User: The target is a hydrogenase maturation protease from a Rhodocyclaceae bacterium.

Target sequence: MASRHVVCFGNELHGDDGFGAALHAALVRGRLPPDTRLFRSDAGSPGAIDCFDGCDEVVVVDVLSGYGPPGSVHTLASDAIAPEATAAHGAGVGRLLETVRCILRPQPRIRVVGVEAGRVDAFRPGLSPAVAASLPVALQAVMDCLRWNRRERP

Starting minibinder: GVTREERPRVNAVILRAANAPNGGALVRAARRLIRETFPPSQVGYFLELLEHLKRMAARRRRAARRR

Predicted structure:
């Protein structure tokens, strides 16, 4: 049973909203801790809550708006994203995370690794240069959340 | 939307219905409460959420028996 889940959100058809798909692809090719499962999901689907079950920790990957310049990477607590916040073309993860906090028992520890979107054009696949350049930094932020580097234990 | 006061009550009803193994009456009551409490734009989401929570609870019970 995996103690950690990484859940990547977003739609590769809509500009920078494809960041989660791109990071997912990078994570699939890389090395993950052996107790980690990797998912793609849709924040507008109630079924996304299944990705939060059966684990101790969840790292959520998504785009952000309003946290900094395009391409900036942020690690946030689950309640730092307003429930009404939306992606440019649909529901963002805020409502899903509120639902998880209110309803799911037991609750995993949740961190969000987000990138500030620069371009979210409908039906224009491909990441902006700023967001594409952020992939290595975002990948490292995910790995830091998973404690893949050395960490003291009891 | 759903008020601060209403949220905990609705959550408890949803959870009780989802976790009852043969909770047909509880599920019907939860569906009614969802329709009566949430704005129309959110009702579909919470009805689907209830079904997902039911399936999750069933999976957890099956996994526990296989131990």
């Amino acid at each position: 049973m995996a103690s950690r889940h990484v859940v990547c959100f977003g739609n590769e058809l809509h500009g920078d909203d494809g960041f989660g798909a791109a990071l997912h692809a990078a994570l699939v090719r890389g090395r993950l801790p052996p107790d980690t499962r990797l998912f793609r999901s849709d924040a507008g689907s109630p079924g996304a809550i299944d990705c939060f079950d059966g684990c101790d920790e969840v790292v959520v990957v998504d785009v952000l708006s309003g946290y900094g310049p395009p391409g900036s990477v942020h690690t946030l607590a689950s309640d730092a994203i307003a429930p009404e916040a939306t992606a440019a073309h649909g529901a963002g993860v805020g409502r899903l995370l509120e639902t998880v906090r209110c309803i799911l028992r037991p609750q995993p520890r949740i961190r969000v690794v987000g990138v500030e979107a620069g371009r979210v054009d409908a039906f224009r696949p491909g990441l902006s240069p700023a967001v594409a350049a952020s992939l290595p930094v975002a990948l490292q932020a995910v790995m830091d959340c998973l404690r893949w580097n050395r960490r003291e234990r009891p | 939307g759903v008020t601060r006061e209403e949220r905990p009550r609705v959550n408890a009803v949803i959870l009780r219905a989802a976790n009852a193994p043969n909770g047909g009456a509880l599920v019907r009551a939860a569906r009614r409460l969802i329709r009566e409490t949430f704005p129309p734009s959110q009702v579909g989401y919470f009805l689907e959420l209830l079904e997902h929570l039911k399936r999750m609870a069933a999976r957890r019970r099956r996994a526990a028996r296989r131990r």

How does this design sit on the target?

Expert: Every structure and outcome here is a computational prediction, and none comes from an assay. The binder uses its first and third helices. From helix 1, Arg7 forms a salt bridge with target Glu98, while Asn11 and Leu15 rest against target Ile103.

Along helix 3, Tyr45, Glu48 and His52 cover the target's stretch from Ser45 to Gly47. Binder Leu49 meets target Ile49, binder Leu53 meets target Ile103, and binder Met56 lies against target Ile49, Asp53 and Leu104. Further along, binder Arg59 and Arg60 pair with target Asp50 and Asp53 respectively, and Arg60 also hydrogen-bonds to the backbone of target Arg105. This design is the first template, meaning the best so far, against which each variant is compared.

User: What does F46Y do?

Expert: It is predicted to be tolerated, ranking about level with the template. Binder Phe46, in helix 3, has no consistent partner on the target, and tyrosine only grazes target Arg95 and Thr99. The added hydroxyl seems to contribute little, so phenylalanine stays.

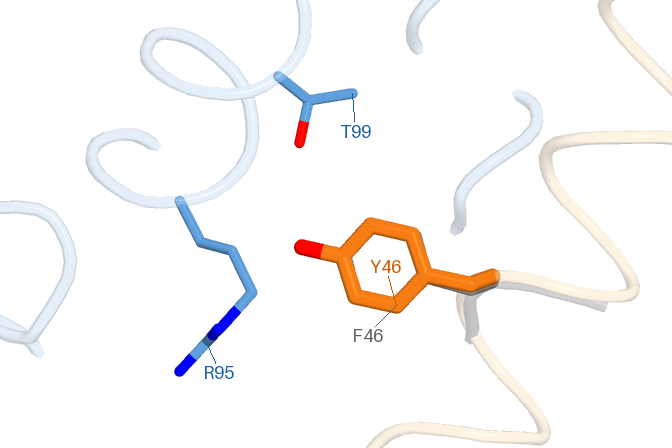
F46Y beside target Arg95 and Thr99, with the old side chain in gray, the new one in orange and target residues in blue. Throughout, dashed lines are the polar contacts of just the one model drawn; the text goes by what most predictions agree on, which may be fewer bonds.

User: And Y45R, next door?

Expert: This variant ranks worse and is dropped. Binder Tyr45 lies against target Ser45 and Pro46, whereas with arginine the binder cannot be placed reliably. A flat ring suits the face of a proline, and a flexible, charged chain is probably a poor substitute.

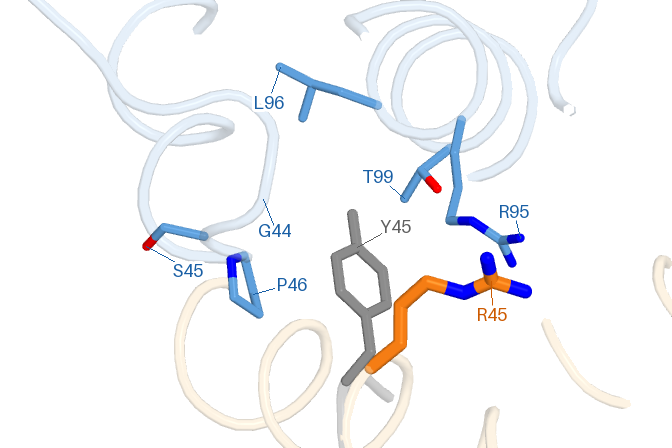
Y45R laid onto the earlier design's pose, with target Ser45, Pro46 and Arg95 among the residues drawn.

User: How does N11Y fare in helix 1?

Expert: It is predicted to be strongly advantageous and becomes the template. Binder Asn11 touches only target Ile103. Tyrosine spreads across target Glu98, Thr99, Cys102 and Ile103, and hydrogen-bonds to Glu98 and Thr99. Its ring can cover nonpolar surface while its hydroxyl meets polar groups, which likely suits this mixed patch.

Helix 3 adjusts too. Binder Tyr45 and Phe46 gain contact with target Arg95, and Tyr45 hydrogen-bonds to target Thr99. Meanwhile, binder Leu49 leaves target Ile49, binder His52 leaves target Pro46, and binder Met56 leaves target Asp53. The gain may therefore owe something to a reseating of the whole binder.

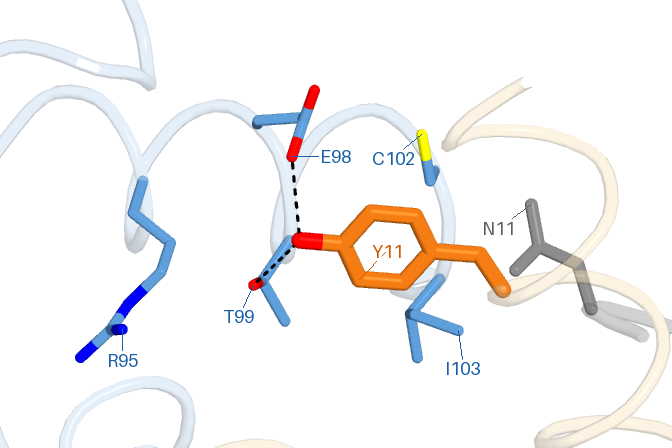
N11Y with target Arg95, Glu98, Thr99, Cys102 and Ile103.

User: What about Y11E at the same position?

Expert: Glutamate ranks far worse, so tyrosine is kept. The ring's contacts from target Glu98 to Ile103 give way to an uncertain binding mode. Losing that broad surface is a plausible cause, and putting a negative charge near Glu98 may add to the cost.

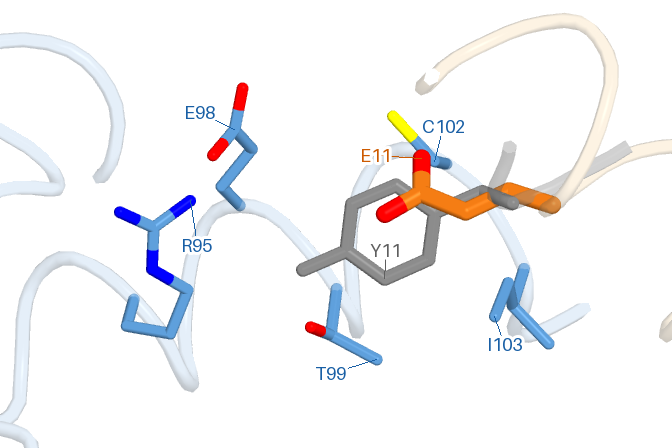
Y11E with target Glu98, Thr99, Cys102 and Ile103.

User: What happens with the charge reversal R59E?

Expert: The ranking hardly moves, and the template is unchanged. By now binder Arg59, in helix 3, only brushes target Asp50, and glutamate finds no lasting partner. The salt bridge seen in the starting design appears dispensable in this template.

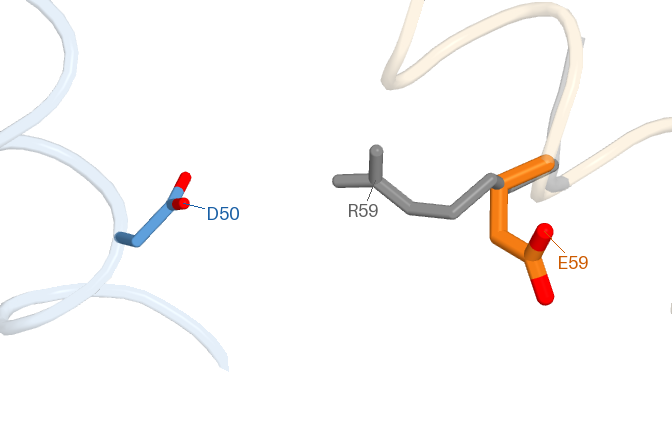
R59E near target Asp50.

User: How does L53R compare?

Expert: It is predicted to be severely damaging. Binder Leu53, in helix 3, sits against target Ile103, and with arginine there the predictions settle on no clear arrangement. This spot probably needs a snug nonpolar fit, which a long, charged side chain cannot supply. Leucine remains.

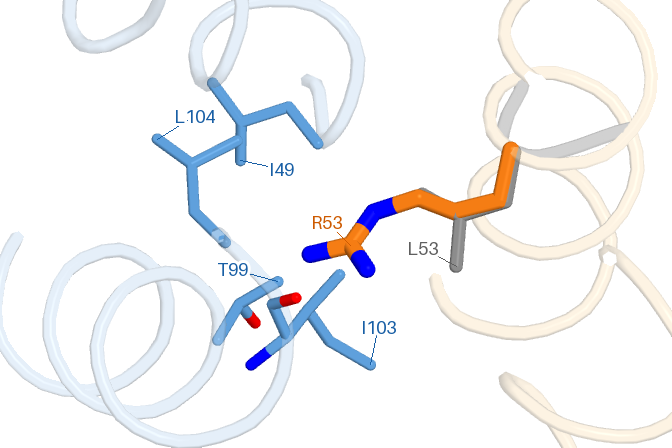
L53R laid onto the earlier design's pose, with target Ile49, Thr99, Ile103 and Leu104.

User: And L53F?

Expert: Phenylalanine also ranks far worse and is discarded. Once again the leucine's contact with target Ile103 is replaced by an unreliable placement of the binder. Being hydrophobic is evidently not enough. Both replacements are larger than leucine, which suggests that space here is tight.

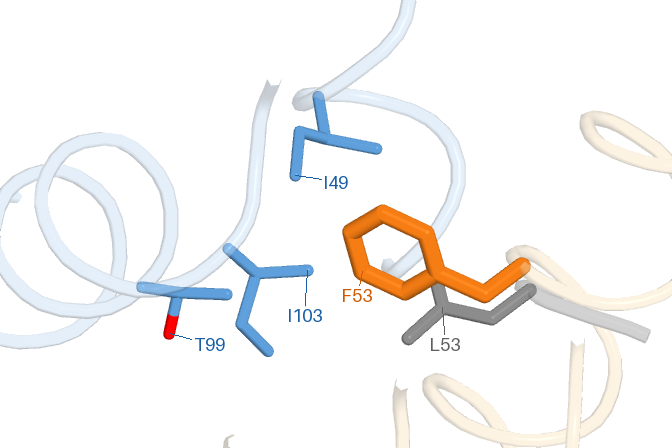
L53F with target Ile49, Thr99 and Ile103.

User: What does Y45E do?

Expert: The mutation is predicted to be very damaging, and Tyr45 stays. In this template the binder's tyrosine touches target Gly44, Pro46 and Arg95 and hydrogen-bonds to Thr99. Glutamate might in principle pair with Arg95, but no dependable complex emerges. Since either charge does worse here, the missing ring and its hydroxyl are the likeliest explanation.

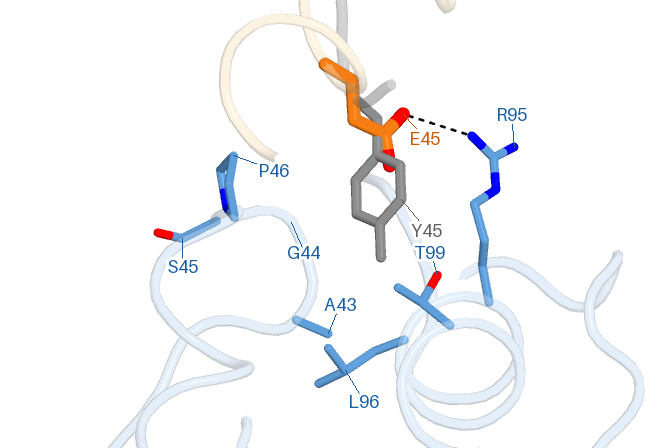
Y45E with target Gly44, Pro46, Arg95 and Thr99 among the residues drawn.

User: How about Y11Q?

Expert: It ranks far below the template and is not kept. Glutamine can form hydrogen bonds and carries no charge, yet without binder Tyr11 spanning target Glu98, Thr99, Cys102 and Ile103, the binder's position becomes doubtful. Charge repulsion alone is thus unlikely to explain the glutamate result. Asparagine, glutamate and glutamine all trail tyrosine, pointing to the value of its large ring.

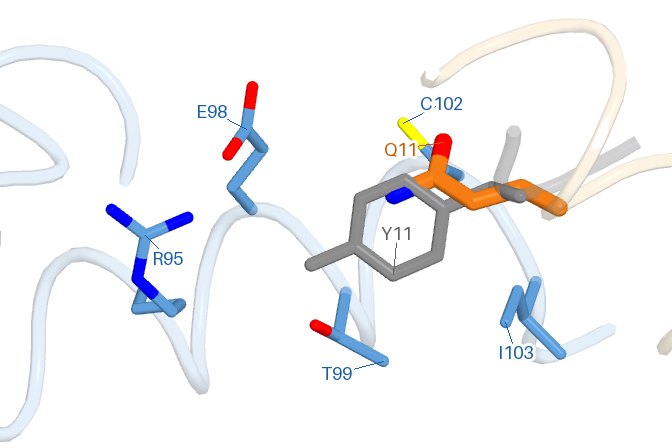
Y11Q with target Glu98, Thr99, Cys102 and Ile103.

User: What comes of M56R?

Expert: This variant ranks better and takes over as the template. Binder Met56, in helix 3, leans on target Ile49, while arginine instead forms a salt bridge with target Asp53. The position lies where nonpolar surface meets acidic residues, and a long, positive side chain seems to make better use of that boundary.

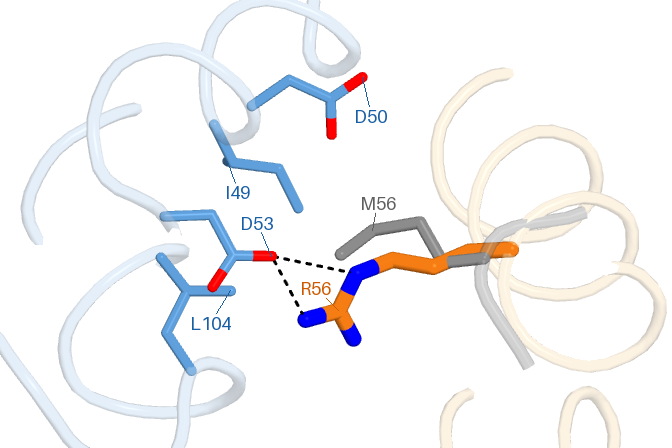
M56R with target Ile49, Asp50, Asp53 and Leu104.

User: And P8L, back in helix 1?

Expert: It is predicted to be advantageous, so Leu8 joins Tyr11 and Arg56 in the template. Binder Pro8 has no regular contact with the target, and leucine only just reaches target Cys102. Nearby, binder Arg7 gains contact with target Pro83, while binder Tyr11 loses its hydrogen bond to target Glu98.

These modest shifts do not clearly account for the improvement. Proline lacks the backbone hydrogen that a helix normally uses, so leucine may help by steadying helix 1.

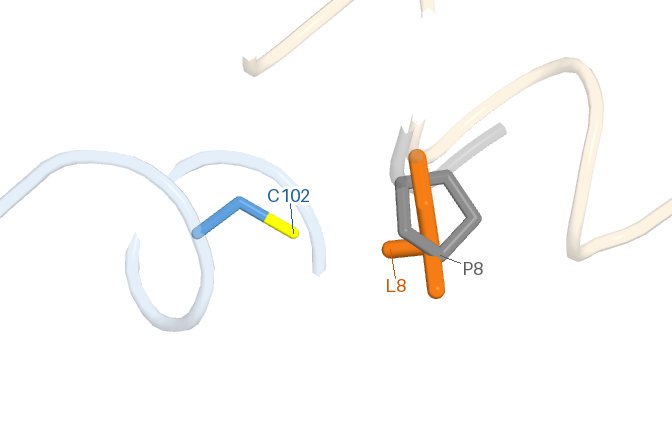
P8L beside target Cys102.

User: Does Q42R change anything?

Expert: It is predicted to be tolerated, with no real gain, and Gln42 is retained. This helix 3 residue skims target Arg95, and arginine skims both Arg95 and Glu84. No salt bridge forms, which fits a position too peripheral to matter much.

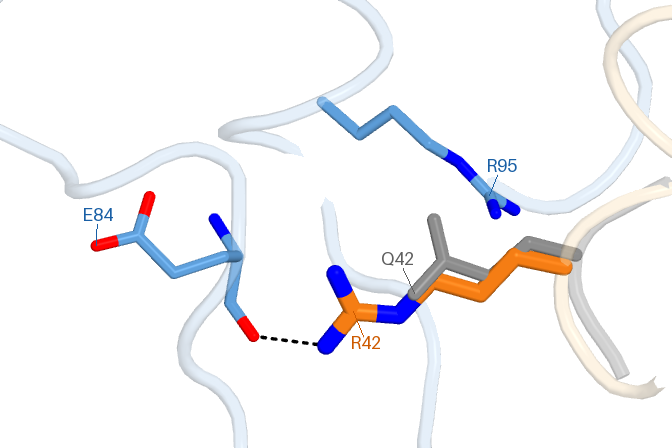
Q42R with target Glu84 and Arg95.

User: What is the result of R7M?

Expert: Methionine ranks far worse, so the template keeps arginine. Binder Arg7 lies against target Pro83 and Glu98 and forms a salt bridge with the latter. Methionine has no charge to offer and makes only faint contact with target Arg95 and Glu98.

Binder Tyr11 recovers its hydrogen bond to target Glu98 but loses the one to the backbone of Thr99, and binder Tyr45 slips off target Gly44. The arginine likely both supplies a charge pair and helps hold the rest of the interface in register.

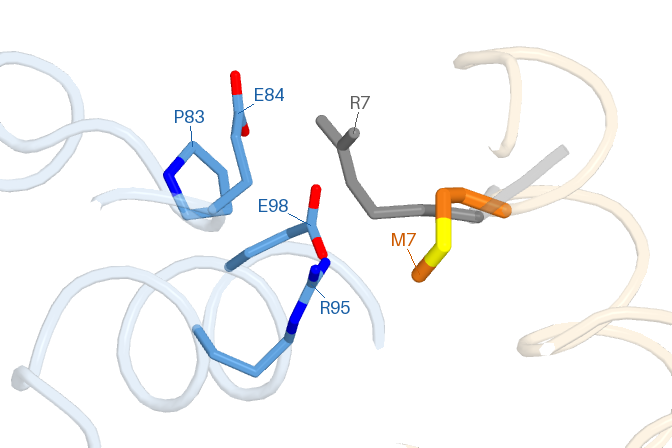
R7M with target Pro83, Glu84, Arg95 and Glu98.

User: How does the binder respond to L49A?

Expert: The mutation is predicted to be highly damaging and is set aside. Binder Leu49, in helix 3, now nestles against target Pro46 and Thr99, bridging the two main stretches of the site. With alanine, the modelled complex is no longer well defined. A lone methyl group presumably leaves a gap in the middle of the interface.

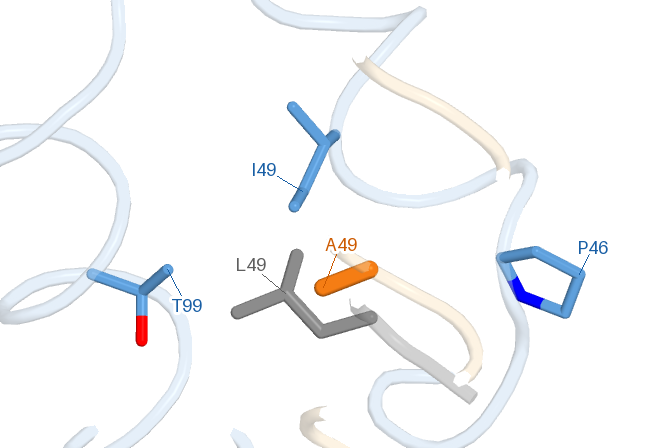
L49A with target Pro46, Ile49 and Thr99.

User: And L15I?

Expert: The two rank about the same, and Leu15 stays. At this helix 1 position, leucine and isoleucine both rest against target Ile103. They share size and nonpolar character, and the difference in branching seems unimportant here.

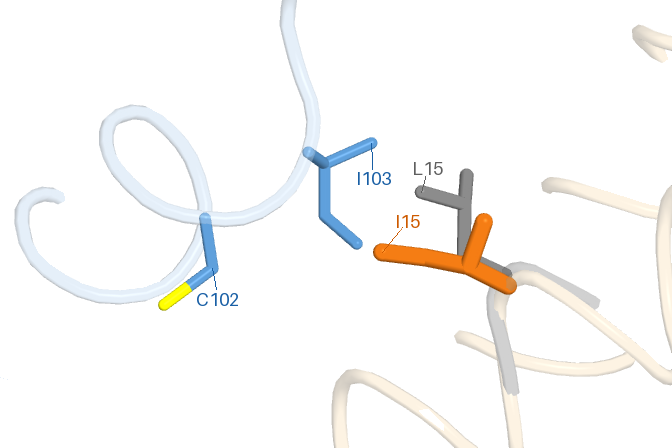
L15I with target Cys102 and Ile103.

User: What does E48Y do?

Expert: It ranks far worse and is not adopted. Binder Glu48, in helix 3, touches target Pro46, and so does the tyrosine. Binder Arg7 even gains a salt bridge with target Glu84. The contacts do not explain the drop, a reminder that an extra interaction need not make a better design.

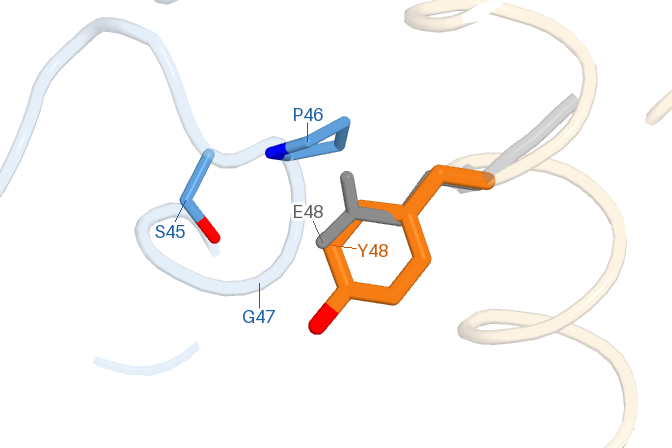
E48Y with target Ser45, Pro46 and Gly47.

User: How about E6Q?

Expert: This one is predicted to be tolerated, leaving the ranking and the template as they are. Neither glutamate nor glutamine at this helix 1 position engages the target consistently, so removing the charge probably has little to disturb.

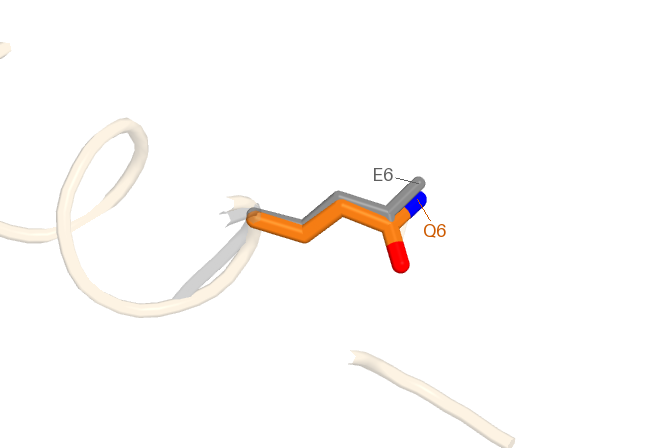
E6Q, with no target residue close enough to be drawn.

User: And E48H?

Expert: Histidine ranks about level with glutamate, so Glu48 remains. Both of these binder residues touch target Pro46. The negative charge therefore seems unnecessary, and a small ring is acceptable. Tyrosine's greater bulk may be what set it apart, though the contacts do not show that.

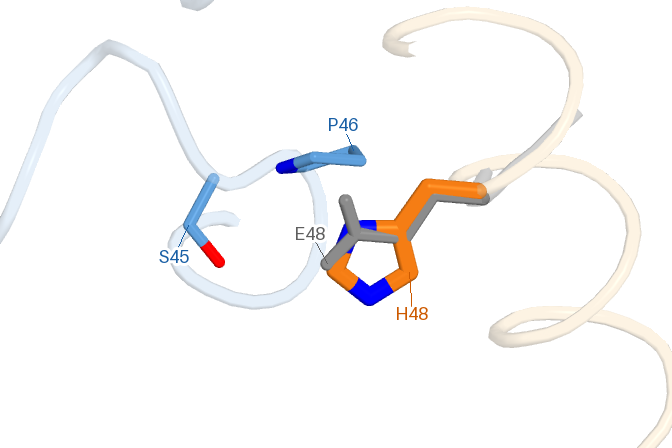
E48H with target Ser45 and Pro46.

User: Which design comes out best overall?

Expert: The one carrying P8L+N11Y+M56R. It ranks far better than the start, with N11Y giving the largest step, and its interface is predicted with confidence.

Final sequence: GVTREERLRVYAVILRAANAPNGGALVRAARRLIRETFPPSQVGYFLELLEHLKRRAARRRRAARRR

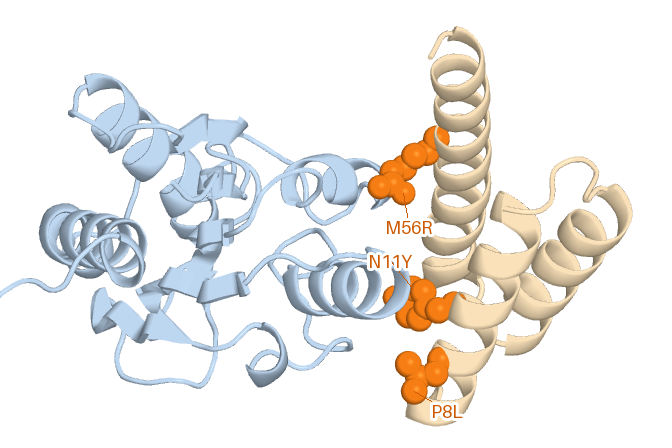
The final complex, with the target in pale blue, the binder in pale orange and the side chains that differ from the start as orange spheres.

User: What does this target want from a binder?

Expert: The predictions favor a nonpolar and aromatic center with a salt bridge at either side. Binder position 11 wants tyrosine, covering target Glu98, Thr99, Cys102 and Ile103 and hydrogen-bonding to Thr99. Position 45 also wants tyrosine, lying against target Gly44, Pro46 and Arg95 and bonding to the same threonine. Leucine suits binder position 49, between target Pro46 and Thr99, and position 53, against target Ile103. Either leucine or isoleucine serves at 15.

At the flanks, the predictions favor binder Arg7 paired with target Glu98 and binder Arg56 paired with target Asp53, along with leucine over proline at 8. Binder His52 also meets target Gly47, Ile49 and Asp50, though no variant tests its importance. Positions 6, 42, 46 and 59 accept the substitutions tried without benefit.

The changes to avoid, by these predictions, are replacing either key tyrosine with a flexible polar or charged residue, shrinking Leu49, putting a larger side chain at 53, removing the arginine at 7, and placing tyrosine at 48.